The target is a zinc-binding protein A33-like from Percomorphaceae, a large group of fishes.

Target sequence: MKDKVHFSPVILDPNTASRCLYLSDDLTSVRNGDTEQKLPDNPERHTKYPEILGSEGFSSGKHSWEVEVGDHPDWNVGLAKESVDKDAELASPEYGYWCLLHRDGKYTNVVGETVTVQKSLQRIRVQLDYDRGEVSFYNSEDMTHIYTHRDTFTEKLLPYFGVGKSAGSTTTDIKVCQSEIRLLTSE

The site combined a face of beta strands, including target D74 to N76 and L101 to R103, with surrounding loops, among them D85 to Y95. The binder was a 126-residue nanobody, numbered here sequentially rather than by an antibody scheme.

Starting nanobody: QVQLVETGGGLVQPGGSLRLSCTASGFTISNYELRWVRQAPGKGLEWLSGINTDGSKKTYADSVKGRFTISRDNAKNTLYLQMNSLQPDDTAVYFCAAIPVNDGDRYRVRGLQAYWGQGTQVTVSS

All structures were computer models, and every effect on binding was predicted from them rather than measured. Each step altered the template, meaning the best design up to that point.

## Step 1: T53->N/V101->Y

Binder T53 in CDR2 hydrogen-bonded to target E89 through both backbone and side chain, and V101 in CDR3 rested against the same glutamate. The prediction for T53->N/V101->Y was a large setback. No reliable pose emerged, so crowding around E89 by the larger side chains was only a possible explanation.

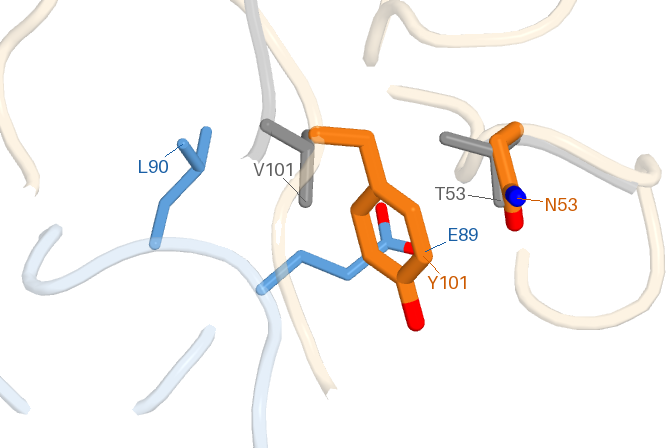
T53->N/V101->Y is overlaid on the earlier pose near target E89 and L90, with old side chains gray, new ones orange and target residues blue. Throughout, dashed lines are the polar contacts of just the one model drawn; the discussion ignores those that don't recur across predictions.

## Step 2: N102->V/R108->M

In CDR3, the N102 backbone hydrogen-bonded to target Y49, while R108 formed salt bridges with target D74 and D104. The variant was expected to bind far less tightly than the template. It could not be placed with confidence. Losing the salt bridges may have mattered, but the two replacements were not separated.

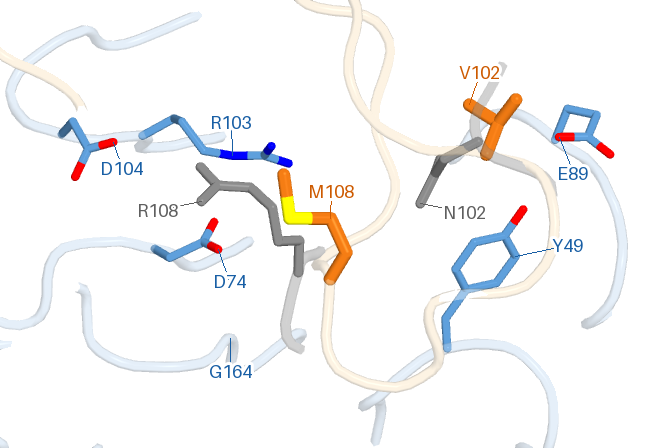
N102->V/R108->M is shown with target Y49, D74, R103 and D104.

## Step 3: E33->Y/R108->L

Binder E33 in CDR1 touched target L90 and hydrogen-bonded to Y95, but lay near the like charges of E89 and E94. Binder R108 held its two salt bridges. Introducing E33->Y/R108->L lowered the predicted affinity. Y33 gained a hydrogen bond to target E94, whereas L108 only grazed target P50. The lost charge pairs may have outweighed any relief from repulsion.

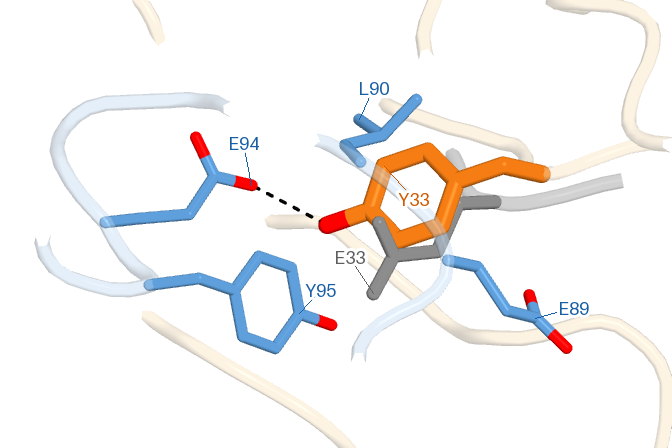
E33->Y is shown among target E89, L90, E94 and Y95.

## Step 4: G104->M/V109->Y

In CDR3, G104 brushed target K48 and Y49, and V109 nestled against target D74, W75, N76, G162 and V163. Were the binder to take on G104->M/V109->Y, the predicted result would be a large loss of binding. Modelling gave no dependable pose, perhaps because tyrosine was too large for the valine's niche.

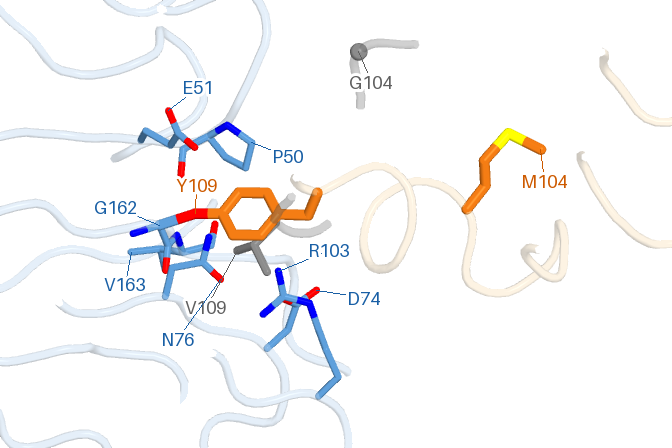
G104->M/V109->Y appears with target P50, D74, N76, G162 and V163.

## Step 5: R106->I

Binder R106 in CDR3 lay against target C20 and formed a salt bridge with E36. In summary, R106->I was a predicted improvement, and it entered the template. Isoleucine gave up the salt bridge and packed against target S18 and C20, while binder L112, A114 and W116 gained contacts and a few others lapsed. A compact hydrophobic side chain apparently suited the surface around the cysteine better than a long, charged one.

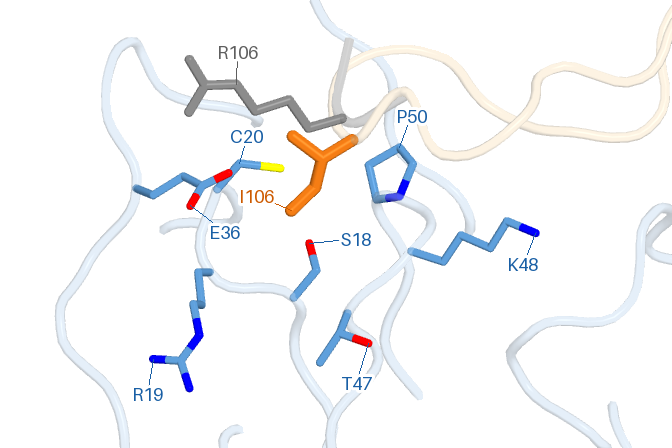
R106->I is shown beside target S18, C20 and E36.

## Step 6: T59->D

Binder T59 in CDR2 leaned on target E94. The T59->D variant was expected to bind less tightly than the template. Aspartate still touched E94, which brought two negative charges together and probably caused repulsion.

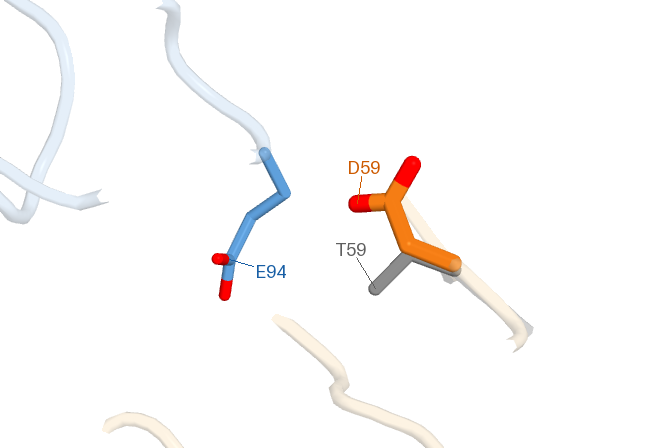
T59->D is shown next to target E94.

## Step 7: D105->Q/G111->N

Both CDR3 residues made only glancing contact, D105 with target K48 and P50, and G111 with target L90, L101 and T108. Introducing D105->Q/G111->N sharply lowered the computed affinity. Q105 found no steady partner, N111 only skimmed the surface, and binder L112 and Q113 lost contact with target R103 and K106, respectively. These modest shifts did not explain the size of the drop.

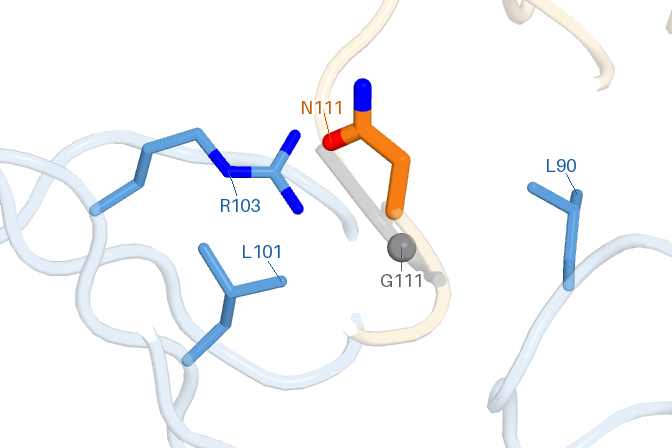
G111->N appears with target L90, L101 and R103.

## Step 8: E33->I/R108->H

Binder E33 still hydrogen-bonded to target Y95 beside two glutamates, while R108 now lay near target R103 without its earlier salt bridges. With E33->I/R108->H, the modelled result was a loss of binding. I33 touched target E89 and L90, H108 made only faint contacts, and binder T53 lost its hold on E89. That last change may have cost more than the removal of like charges saved.

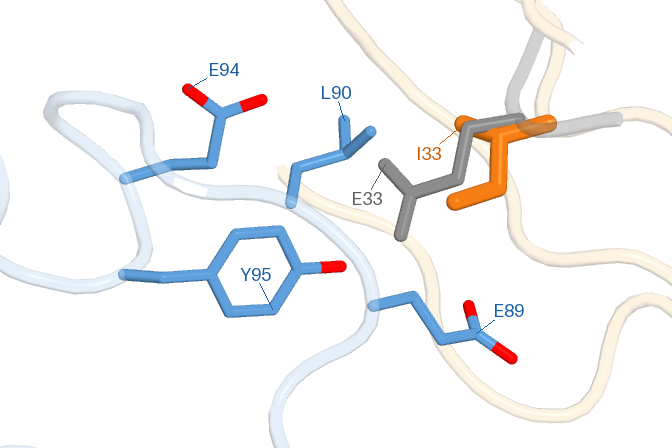
E33->I is shown among target E89, L90, E94 and Y95.

## Step 9: N52->H/G111->F

Binder N52 in CDR2 touched target E89, and G111 hardly reached the target. The prediction for N52->H/G111->F was an improvement, and both replacements were carried forward. H52 kept the E89 contact and added packing and a hydrogen bond with target Y95. F111 spread across target L101, H102, R103, K106 and T108. Its ring plausibly buried a surface that glycine had left open, though either replacement could have supplied the gain.

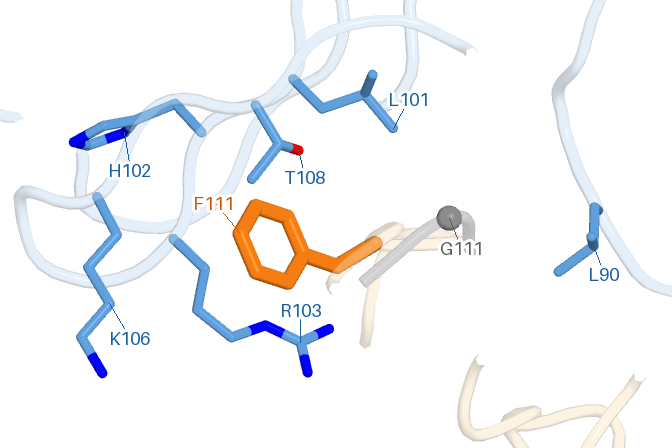
G111->F is shown with target L101, H102, R103, K106 and T108.

## Step 10: I106->Y/A114->N

In this template's CDR3, I106 rested on target C20 and E36, and A114 made a backbone hydrogen bond with target G112. The variant was predicted to bind much less tightly than the template. No trustworthy pose was found. Either larger side chain could have disturbed a close fit.

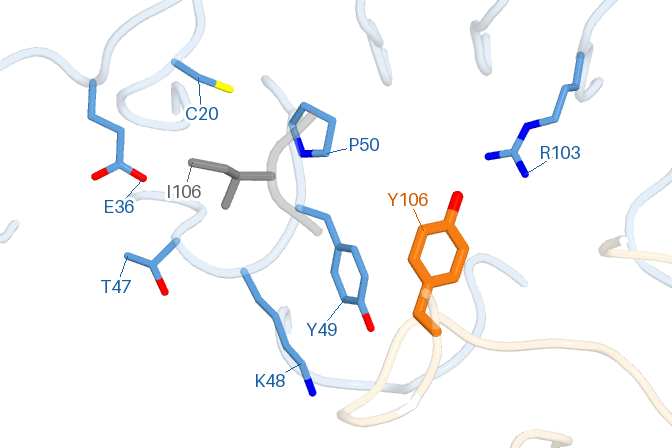
I106->Y is overlaid on the earlier pose near target C20, E36 and T47 to P50.

## Step 11: I99->M

Binder I99, near the start of CDR3, packed against target L90. Introducing I99->M greatly lowered the predicted affinity and left the pose uncertain. Since both side chains are hydrophobic, methionine's longer, unbranched shape was the likelier problem.

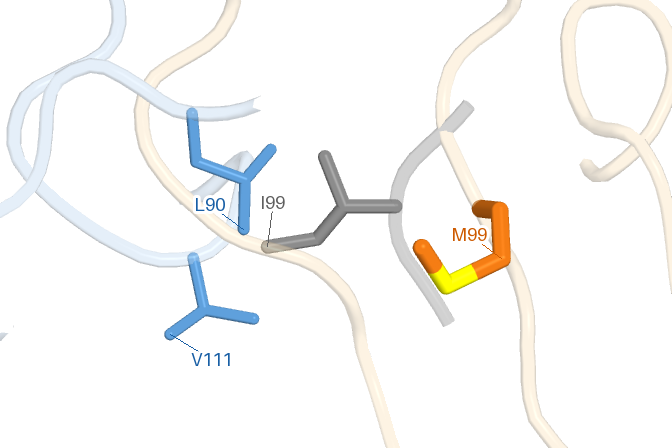
I99->M is shown beside target L90 and V111.

## Step 12: T59->V/Y107->W

Binder T59 touched target E94 and Y95. Y107 in CDR3 lay along target K165, their backbones joined by a hydrogen bond. Were the binder to adopt T59->V/Y107->W, a large loss of binding would be expected. Without a credible pose, the effect of the missing threonine hydroxyl could not be told from that of the bulkier ring.

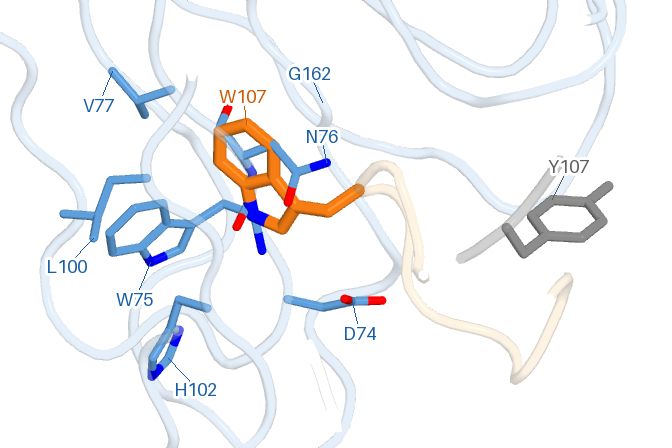
Y107->W is overlaid on the earlier pose with target D74, W75, N76 and G162.

## Step 13: E33->A/I99->N

Binder E33 and I99 both touched target L90, with E33 still close to target E89 and E94. In summary, E33->A/I99->N was a predicted improvement and became the template. Both new residues kept contact with L90. Binder R35 gained packing against target L90 and E94, as did W47 against target P93, although the hydrogen bonds from binder positions 33 and 52 to target Y95 disappeared. Removing an acid without adding bulk may have let this acidic loop settle closer, but neither replacement was tested alone.

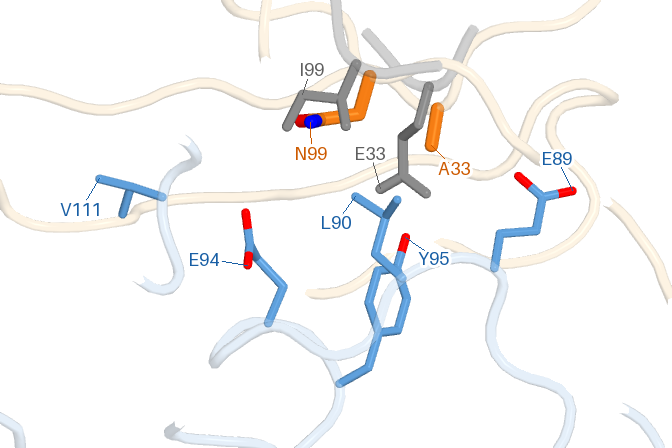
E33->A/I99->N appears with target E89, L90, E94, Y95 and V111.

## Step 14: A33->Y/F111->G

Binder A33 touched only target L90, while F111 covered the strand surface around target L101 and T108. The variant was expected to bind less tightly than the template. Y33 hydrogen-bonded to target E94 and Y95, but glycine left the strand surface nearly bare, and the packing just gained by binder R35 and W47 vanished. The added hydrogen bonds apparently did not repay the lost packing.

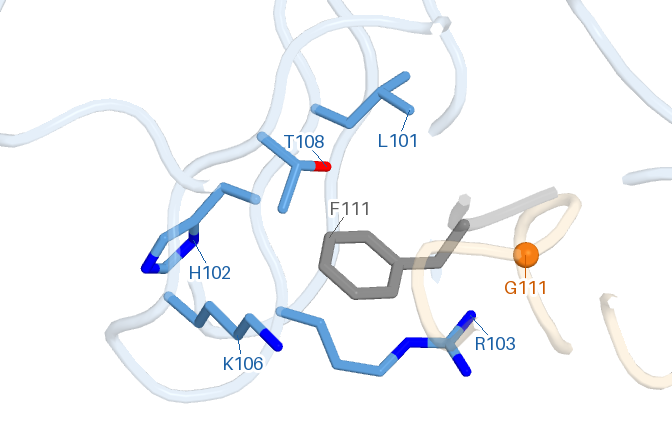
F111->G is shown with target L101, H102, R103, K106 and T108.

## Step 15: T53->S

Binder T53 held target E89 through packing and hydrogen bonds. Introducing T53->S steeply lowered the modelled affinity. Serine kept no stable target contact despite retaining a hydroxyl, and binder I51 and T59 lost hydrogen bonds to the same target loop. Threonine's methyl group probably helped orient the hydroxyl and seat CDR2.

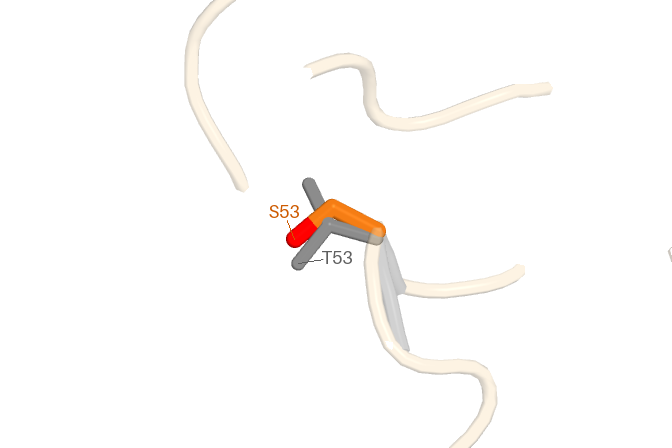
T53->S is shown with the earlier binder overlaid on the new pose and no target residue near enough to draw.

## Step 16: Y107->R

Binder Y107 met target K165 through packing and a backbone hydrogen bond. With Y107->R, the predicted result was essentially no change in binding, and the template kept tyrosine. The backbone bond survived even though arginine placed a positive charge near the lysine, suggesting that this contact depended mostly on the main chain.

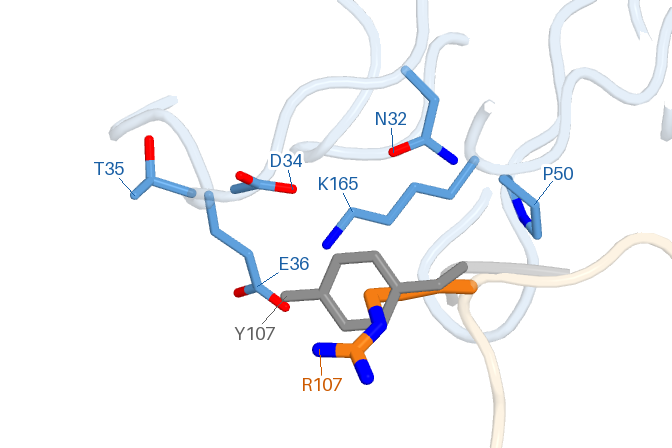
Y107->R appears with target N32, D34, E36 and K165.

## Step 17: V109->Q/A114->E

Binder V109 filled its niche between target D74 to N76 and G162 to V163, while A114 now only brushed target V111 and G112. The prediction for V109->Q/A114->E was a setback. Q109 hydrogen-bonded to target D74 and touched W75 but lost the remaining packing, and E114 found no lasting partner. Binder R110, F111 and L112 also lost contacts, so a poor glutamine fit may have shifted the loop.

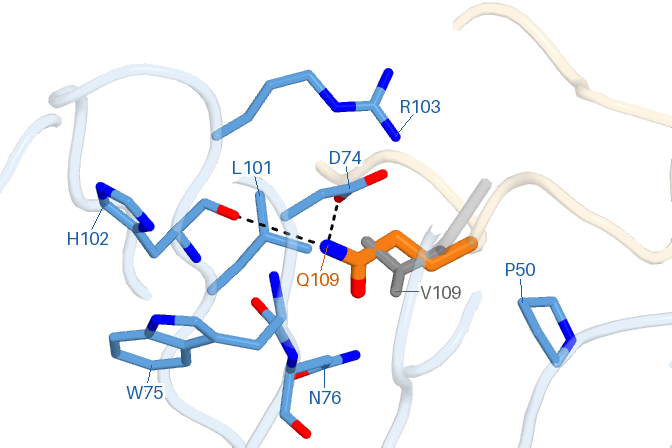
V109->Q is shown with target D74, W75, N76 and R103.

## The resulting design

The best design came from step 13 and carried E33->A/N52->H/I99->N/R106->I/G111->F. It was predicted to bind far better than the starting nanobody, with a confidently modelled interface.

Final nanobody: QVQLVETGGGLVQPGGSLRLSCTASGFTISNYALRWVRQAPGKGLEWLSGIHTDGSKKTYADSVKGRFTISRDNAKNTLYLQMNSLQPDDTAVYFCAANPVNDGDIYRVRFLQAYWGQGTQVTVSS

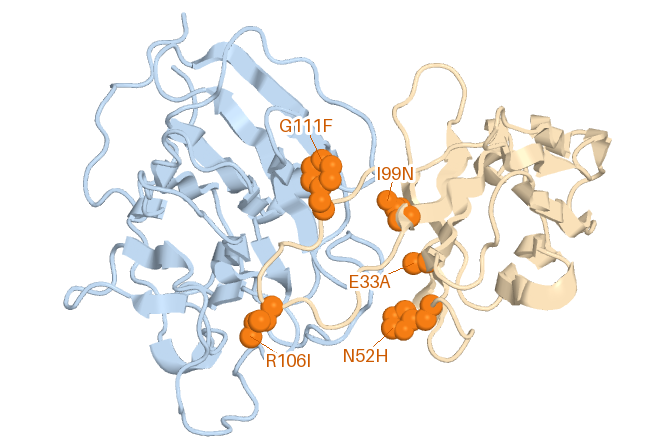
The whole final complex is shown with the target pale blue, the binder pale orange and side chains that differ from the start as orange spheres.

## What the target wants

On the strand face, the predictions favored a closely packed CDR3, with compact hydrophobic residues at binder positions 106 and 109 and phenylalanine at 111, whose gain came together with H52. Position 107 accepted tyrosine or arginine with its backbone bond intact. Binder R110, salt-bridged to target E51, and L112, against target L90 and L101, were central in the models but never varied.

Along the target's acidic loop, the predictions favored threonine at binder position 53, histidine at 52, and the small, uncharged pair A33 and N99. Binder R35 and K57 supplied complementary charges for target E94 and D85.

The clearest things to avoid were an acid at binder position 59, serine at 53 and methionine at 99. Bulky replacements at 33, larger residues at 109, tyrosine at 106 and replacements of R108 also fared poorly in the predictions, but only in paired changes, so those warnings are less certain.